# Varying a nanobody against a DUF2285 domain protein

The target was a DUF2285 domain-containing protein from Pseudomonadota, and the sequence used may represent just one domain of it. The site was a largely hydrophobic surface formed by helices and the N-terminal loop, with polar residues at its edges. All structures and binding outcomes here came from a structure prediction model, and none was measured in an assay.

Target sequence: MLRPRLDAPIADEPPNSDQLTDYDEVHVIHYVILLDAERDRVAWEDVAREALLIDPDREPARARRAYETHLARARWMANSGWQQMLRAGGVNDLRRHAPD

Starting nanobody (VHH): QVQLQESGGGLVQAGDSLRLSCAASGRTLFSLVDGWFRQAPGKEREFVAGIFYNGVSTHYADFVKGRFTISRDNVKNTVYLQMNSLKPEDTAVYYCAALTLDRVDGGLELQTYWGQGTQVTVSS

Predicted structure:
């Protein structure tokens, strides 16, 4: 599994796939922040500014698009994608830590 | 370092229930996914149940067929597996696993931790 990084480059749109992607593994922390912010009803502008690092006052259309697409991907992670992480972690971590 | 310890296993008869617990210690970091796996003699370890950090997204292996329920208590840092209507084919060592975000040398890393396992034996 790729290392999550809060400072990783954030695309305007995450990859749209039914499979876990490298982008997802690197940005899992961003997805958690988006999901928690949605639960806590944090304004999308604050999420875009603080989590996605896109200023909604300077780039409102870009910030809104990035927020919507990343939140949609985070919801996919919560509904089905996370299962792929557990399987990968159980098998792939063993191979990464003790490769043959 | 996170350490996982399973408890609640034992010898029971077919049709009985057991509740397994998985307590995490040393954990100062976030657990993204928790799960239960099992390994019967002569078989590979297989997935039983998983739960996402939100506490509501769950997934079960097909053989569970509604008999088991995974849950998490975030205050106690404990994951449970309620096993009802146990069958002899459920006999196995049950392991809990956690996929966590750990602080490692100036960054975060996803790490998998395993418990040592607890024996569940279901007699016919």
């Amino acid at each position: 599994m790729l290392r999550p990084r809060l400072d990783a480059p954030i695309a305007d749109e995450p990859p749209n796939s039914d499979q876990l992607t490298d982008y997802d593994e690197v940005h899992v922390i961003h997805y958690v922040i988006l999901l928690d912010a949605e639960r806590d009803r944090v304004a999308w502008e604050d999420v875009a500014r603080e989590a996605l690092l896109i200023d909604p006052d300077r780039e409102p259309a870009r910030a809104r698009r990035a927020y919507e697409t990343h939140l949609a991907r985070a919801r996919w992670m919560a509904n089905s994608g996370w299962q792929q992480m557990l399987r990968a972690g159980g098998v792939n971590d063993l191979r990464r830590h003790a490769p043959d | 370092q996170v350490q996982l310890q399973e408890s609640g296993g034992g010898l029971v008869q077919a049709g009985d229930s057991l509740r397994l617990s998985c307590a995490a210690s040393g954990r100062t970091l976030f657990s993204l996914v928790d799960g239960w796996f099992r390994q019967a003699p002569g078989k590979e370890r297989e997935f039983v149940a998983g739960i996402f950090y939100n506490g509501v997204s769950t997934h079960y292996a097909d053989f569970v067929k509604g008999r088991f329920t995974i849950s998490r208590d975030n205050v106690k840092n404990t994951v449970y597996l309620q096993m009802n209507s146990l069958k002899p084919e459920d006999t196995a060592v049950y392991y809990c696993a956690a996929l966590t975000l750990d602080r490692v040398d100036g960054g975060l890393e996803l790490q998998t931790y395993w418990g040592q396992g607890t024996q569940v034996t279901v007699s016919s």

Residues were numbered sequentially along each chain, without an antibody numbering scheme. In the starting model, CDR1 and CDR2 lay across the target helices bearing Val32 and Trp82, framework residues Phe37 and Phe47 met target Leu86, and CDR3 reached the target's N-terminal loop. Each variant was made from the working design, meaning the best so far, and compared with it.

## 1. L32S and Y53W

With L32S in CDR1 and Y53W in CDR2, predicted affinity fell sharply. Binder Leu32 had rested against target Val28 and Met85, while binder Tyr53 had met target Val32 and Leu35 and hydrogen-bonded to Asp36. The variant could not be placed reliably, so its new contacts were unknown. Serine gave up hydrophobic surface and tryptophan lacked the tyrosine hydroxyl, and either could have been responsible. The starting sequence remained the working design.

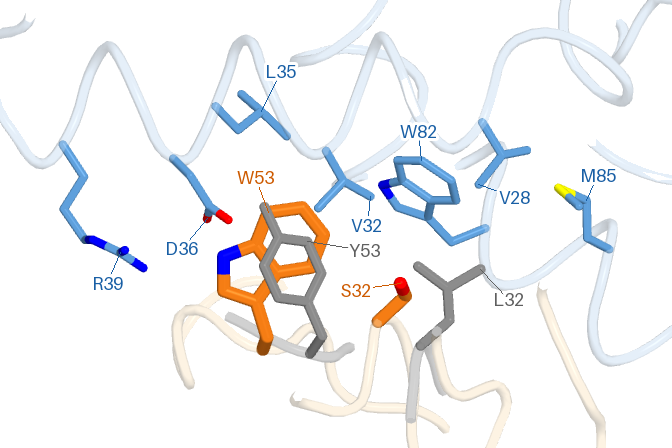
L32S and Y53W near target Val28, Val32, Leu35, Asp36 and Met85, with old side chains in gray, new ones in orange and target residues in blue. The close-ups each come from a single predicted structure, whose polar contacts are dashed; only those that persist from model to model count as bonds in the text.

## 2. L32F

L32F on its own scored far below the working design and was dropped. No dependable binding mode emerged. Phenylalanine preserved the hydrophobic character of binder position 32, so shape was the likelier problem: a broad, rigid ring may not have fitted where leucine had met target Val28 and Met85.

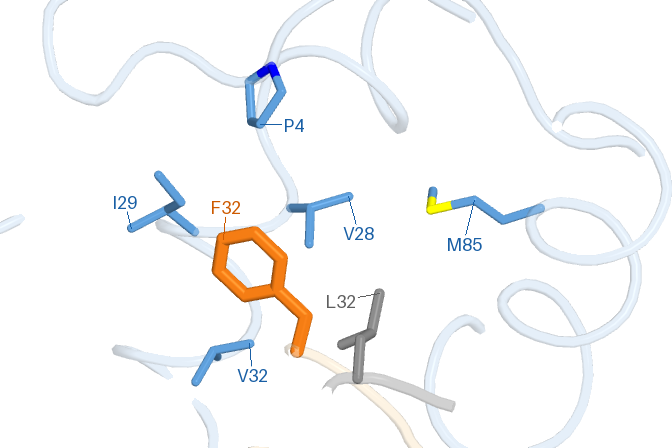
L32F beside target Val28, Ile29, Val32 and Met85.

## 3. L110S

Replacing a CDR3 leucine with serine, L110S, caused a large fall in predicted affinity. Binder Leu110 had lain against Met1 and Pro4 in the target's N-terminal loop, and without it the model found no convincing arrangement. A short polar side chain probably could not cover those nonpolar residues. Leucine stayed.

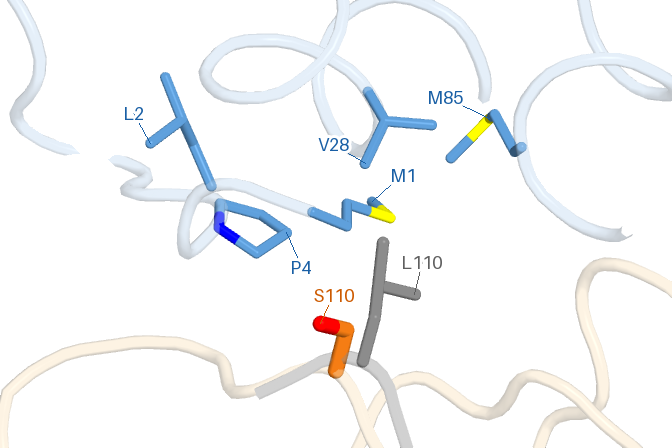
L110S with target Met1, Leu2, Pro4, Val28 and Met85.

## 4. S57W

The CDR2 replacement S57W scored well below the working design, by a wide margin. Binder Ser57 had hydrogen-bonded to the backbone of target Ala78 while sitting against Trp82. The variant's placement was uncertain, but tryptophan would presumably have struggled both to fit there and to reproduce a bond made so close to the backbone. It was not kept.

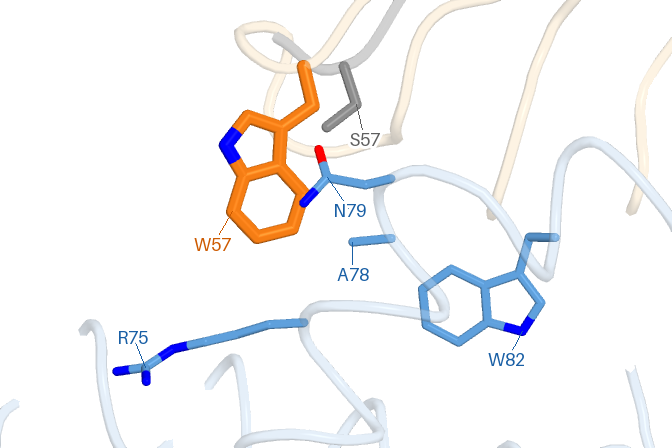
S57W near target Arg75, Ala78, Asn79 and Trp82.

## 5. V33L and G106I

When V33L in CDR1 was paired with G106I in CDR3, predicted affinity dropped steeply, and the pair was discarded. Binder Val33 had nestled against target Trp82 and Leu86, whereas binder Gly106 had made no consistent contact. No trustworthy complex was obtained. The longer leucine might have crowded the interface, or losing glycine might have restricted the loop, and this variant could not separate the two.

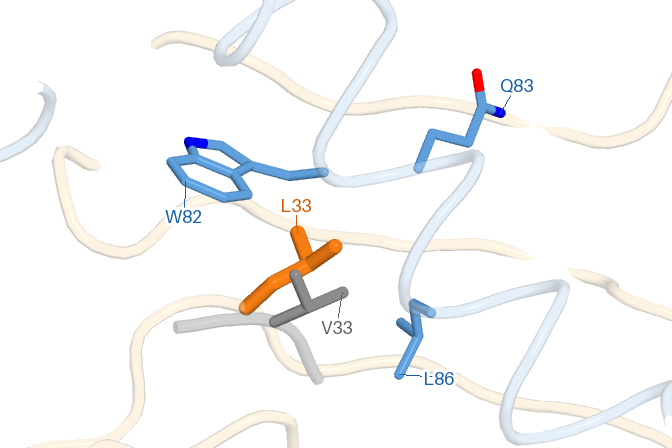
V33L alongside target Trp82, Gln83 and Leu86.

## 6. I51L

A conservative CDR2 replacement, I51L, scored below the working design. Both side chains only grazed target Trp82, and the differences appeared elsewhere. Binder Phe47, Tyr53 and Ser57 lost their packing against target Leu86, Leu35 and Trp82, respectively. Meanwhile binder Leu110 reached target Val28, and binder Trp114 hydrogen-bonded to the backbone of target Gly90. Isoleucine, which was retained, may have helped to position its neighbors.

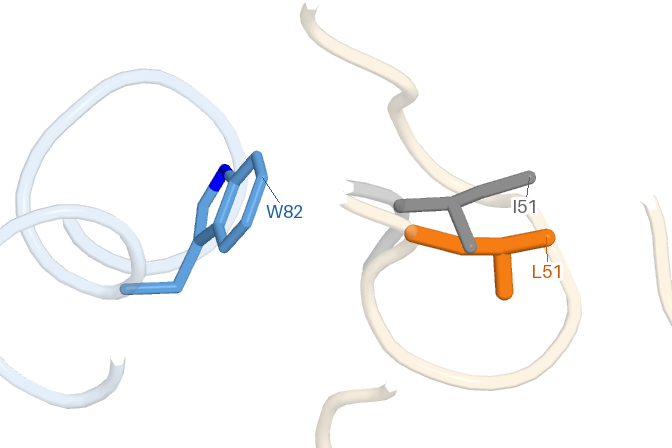
I51L next to target Trp82.

## 7. Y53L

Predicted affinity fell a long way with Y53L, and the model no longer settled on a credible pose. Leucine could in principle have offered hydrophobic contact to target Val32 and Leu35, but it had neither tyrosine's reach nor a group able to hydrogen-bond to target Asp36. Hydrophobicity alone seemed insufficient, and binder Tyr53 stayed.

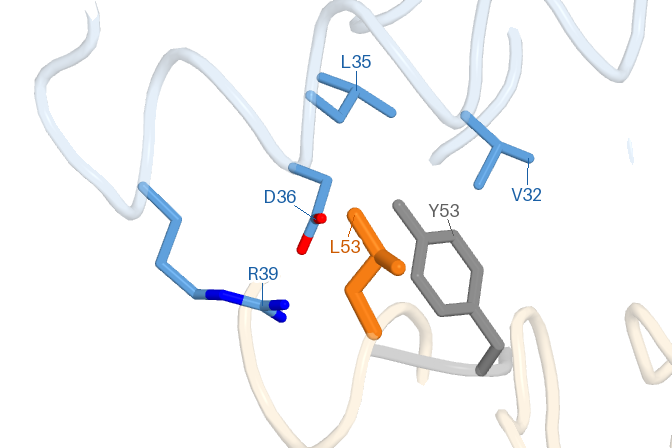
Y53L facing target Val32, Leu35, Asp36 and Arg39.

## 8. L32A

Trimming the CDR1 leucine with L32A gave a variant that scored far below the working design. It could not be docked with any certainty. Alanine was probably too short to fill the space by target Val28 and Met85. Together with the phenylalanine result, this suggested that binder position 32 needed a side chain of about leucine's size and shape, so leucine was retained.

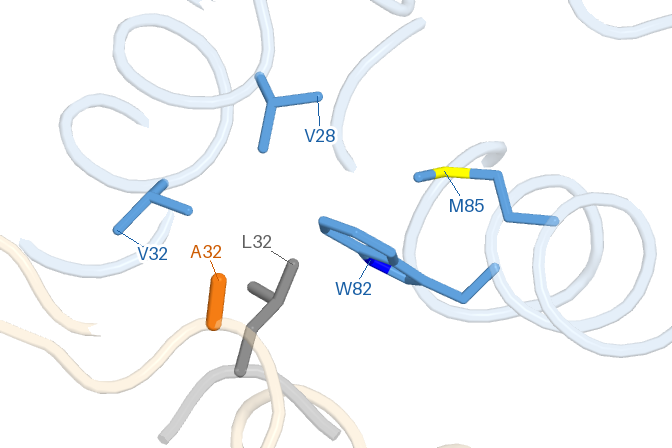
L32A with target Val28, Val32, Trp82 and Met85.

## 9. Y53N and T112H

Combining Y53N with the CDR3 replacement T112H brought another steep fall in predicted affinity, and neither was carried forward. The binding mode was unresolved. Asparagine removed the ring that had covered target Val32 and Leu35, and was probably too short to reach Asp36. Binder Thr112 had touched and hydrogen-bonded to target Asp93, an arrangement histidine may have disturbed. The blame could not be divided between them.

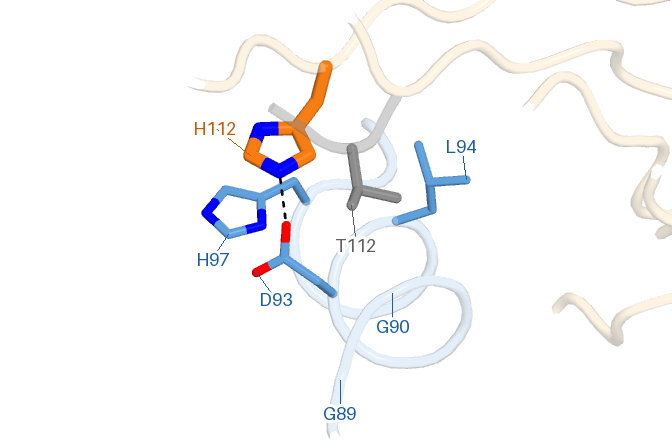
T112H near target Gly90, Asp93, Leu94 and His97.

## 10. V33K

V33K scored far below the working design and was set aside. Although no reliable pose was available, the earlier contacts suggested a reason: a long, positively charged side chain had replaced a compact hydrophobic one against target Trp82 and Leu86. Burying a charge without an acidic partner is generally costly.

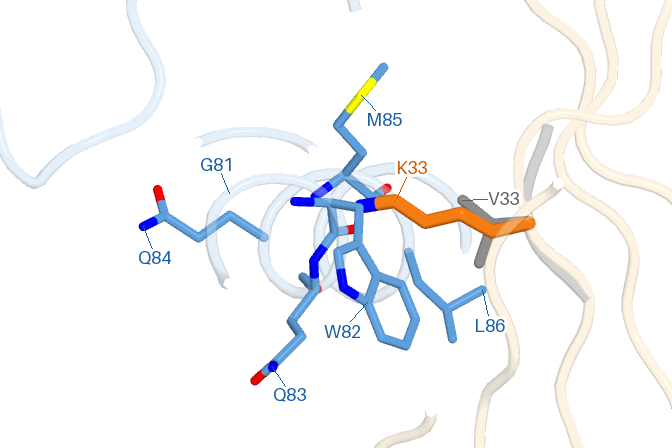
V33K, laid onto the earlier design's pose, with target Trp82, Gln83, Met85 and Leu86.

## 11. Y53Q and G107D

With Y53Q and the CDR3 replacement G107D, predicted affinity again fell heavily, leaving the working design unchanged. The model could not place this variant convincingly. Glutamine could donate a hydrogen bond, but lacked an aromatic face for target Val32 and Leu35. Binder Gly107 had made no lasting contact, though aspartate might have altered the loop's shape. Neither effect was isolated.

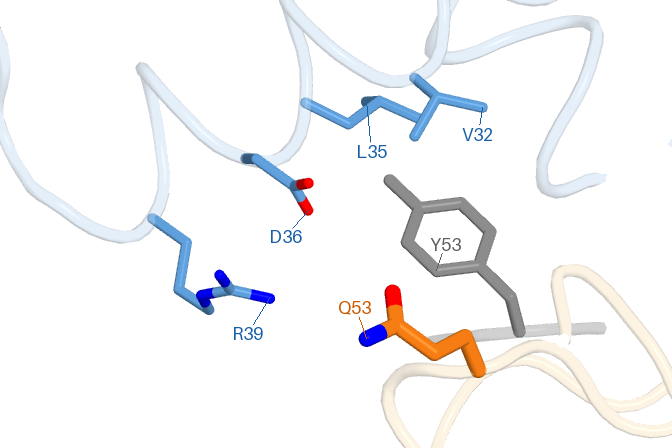
Y53Q opposite target Val32, Leu35, Asp36 and Arg39.

## 12. T58D

Introducing a negative charge in CDR2 with T58D lowered predicted affinity. Binder Thr58 had only brushed target Trp82, and aspartate made no persistent contact, yet the nanobody shifted. Binder Phe30 left target Val32, and binder Val33 and Phe47 left target Leu86. New contacts of binder Phe47, Leu99 and Leu110 with target Trp82, Met1 and Val28, respectively, apparently did not compensate. The contacts did not explain why the pose moved, and threonine stayed.

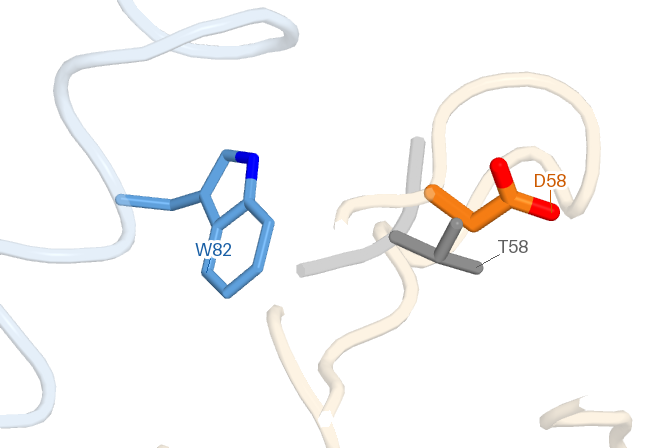
T58D beside target Trp82.

## 13. F30Y and S57H

The variant carrying F30Y in CDR1 and S57H in CDR2 scored below the working design and was not adopted. Binder Tyr30 still met target Val32. Binder His57 lay against target Ala78 and Asn79, without serine's backbone hydrogen bond or its contact with Trp82.

The pose also moved. Binder Leu32 traded target Val28 for Trp82, binder Phe37 and Phe47 reached target Arg87, and Phe47 left target Leu86. Binder Tyr53 came away from target Val32. Extra bulk at position 57 was a plausible cause, consistent with S57W, but F30Y may have contributed.

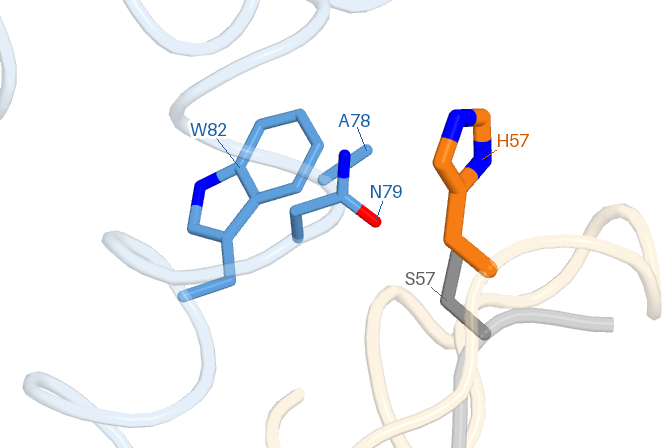
S57H with target Ala78, Asn79 and Trp82.

## 14. D34N

With D34N in CDR1, predicted affinity rose, and this variant became the working design. Binder Asp34 had made no stable contact, and asparagine only skimmed target Leu86. Binder Leu32 actually lost its contact with target Val28, as did binder Tyr53 with target Leu35, so added packing did not explain the gain. One possibility was that a neutral amide was easier than a charged carboxylate to shield from water near this hydrophobic surface.

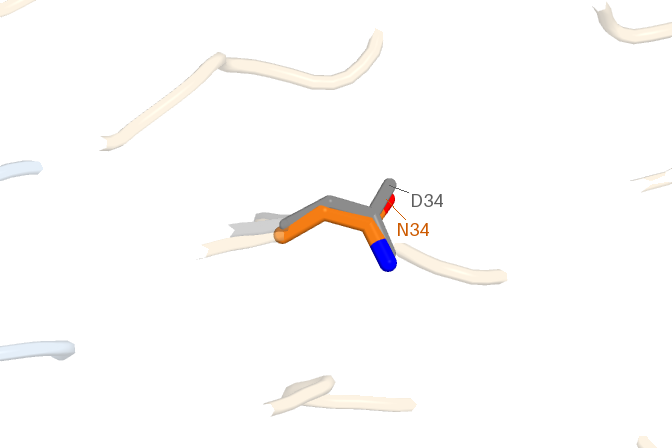
D34N, with no target residue close enough to be drawn.

## 15. L101I and L108Y

Two CDR3 replacements, L101I and L108Y, together scored above the working design, and both were carried forward with D34N. Binder Ile101 kept the leucine's contact with target Ile29. Binder Tyr108 also kept Ile29 and extended to target Pro4 and Leu6. Elsewhere, binder Leu110 gained target Met85, while binder Glu109 lost a contact with target Arg3. An aromatic ring spanning the target's helix and N-terminal loop offered a reasonable explanation, but the credit belonged to the pair because neither was tried alone.

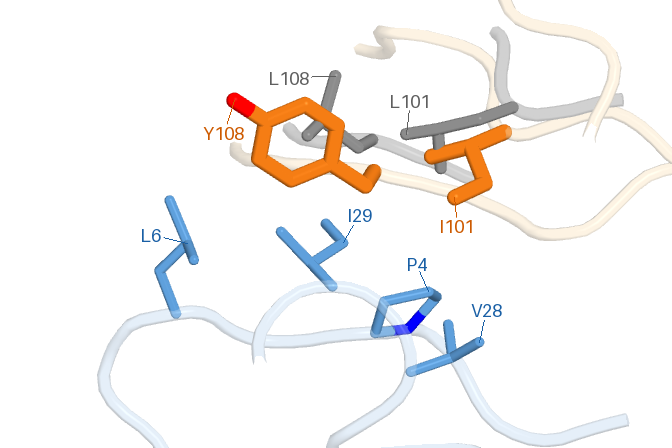
L101I and L108Y with target Pro4, Leu6, Val28 and Ile29.

## 16. L99F

L99F in CDR3 left predicted affinity about the same. Like the leucine in the working design, binder Phe99 lay against target Met1 and Met85, while binder Leu110 lost its contact with Met85. The larger ring seemed to be tolerated without adding anything useful, and it was not kept.

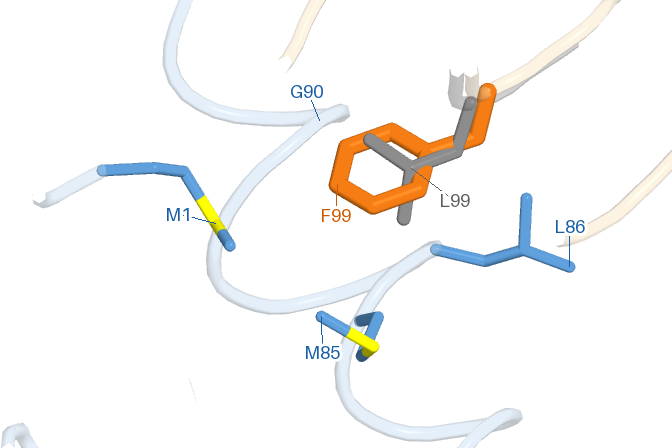
L99F among target Met1, Met85, Leu86 and Gly90.

## 17. L99V

Shortening the same side chain with L99V raised predicted affinity, making this the new working design. Binder Val99 retained target Met1 and Met85 and added Leu86, and binder Leu110 gained a contact with target Glu25. Since phenylalanine had brought no benefit, the compact valine may have helped by letting the surfaces settle more closely.

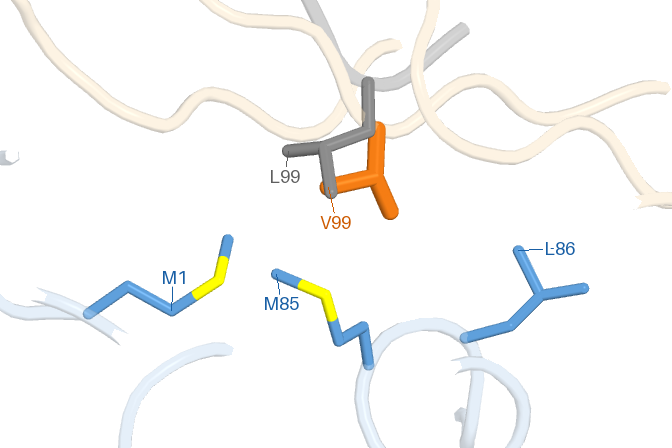
L99V with target Met1, Met85 and Leu86.

## The resulting design

The best design overall carried D34N, L99V, L101I and L108Y. It scored far above the starting nanobody, and its interface was predicted with confidence.

Final sequence: QVQLQESGGGLVQAGDSLRLSCAASGRTLFSLVNGWFRQAPGKEREFVAGIFYNGVSTHYADFVKGRFTISRDNVKNTVYLQMNSLKPEDTAVYYCAAVTIDRVDGGYELQTYWGQGTQVTVSS

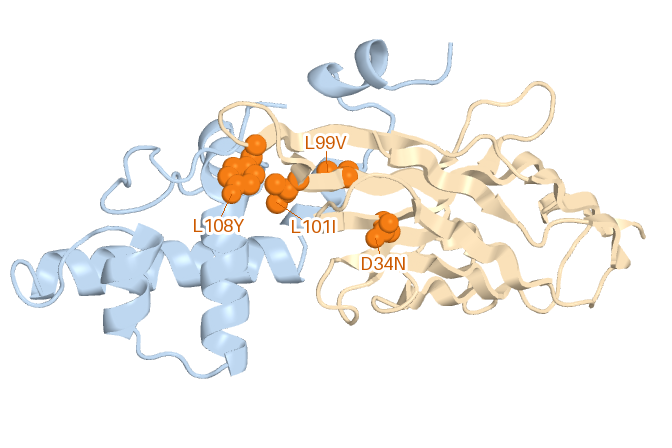
The whole final complex, with the target in pale blue, the binder in pale orange and the side chains that differ from the start as orange spheres.

## What the predictions favored against this target

The predictions favored closely fitted hydrophobic side chains over the target's Trp82, Met85 and Leu86. Binder Leu32, Val33 and Val99 supplied these, supported by framework Phe37 and Phe47. In CDR2, Phe52 covered target Leu35, Met77, Ala78 and Trp82, and His59 met target Trp82 and Gln83. Binder Phe30 lay against target Val32. Of these, positions 37, 47, 52 and 59 were never varied.

The modelled hydrogen bonds came from an aromatic donor, binder Tyr53, to target Asp36, and from a small one, binder Ser57, to the backbone of target Ala78. Around target Ile29 and the N-terminal loop, the predictions favored nonpolar coverage by binder Ile101, Tyr108 and Leu110.

The changes to avoid, on these predictions, were shrinking or enlarging binder Leu32, losing Tyr53, adding bulk at position 57 and putting serine at 110. Even the modest I51L was unfavorable. Charge in or beside the hydrophobic interface also fared poorly: valine was preferred to lysine at binder position 33, asparagine to aspartate at 34, and threonine to aspartate at 58.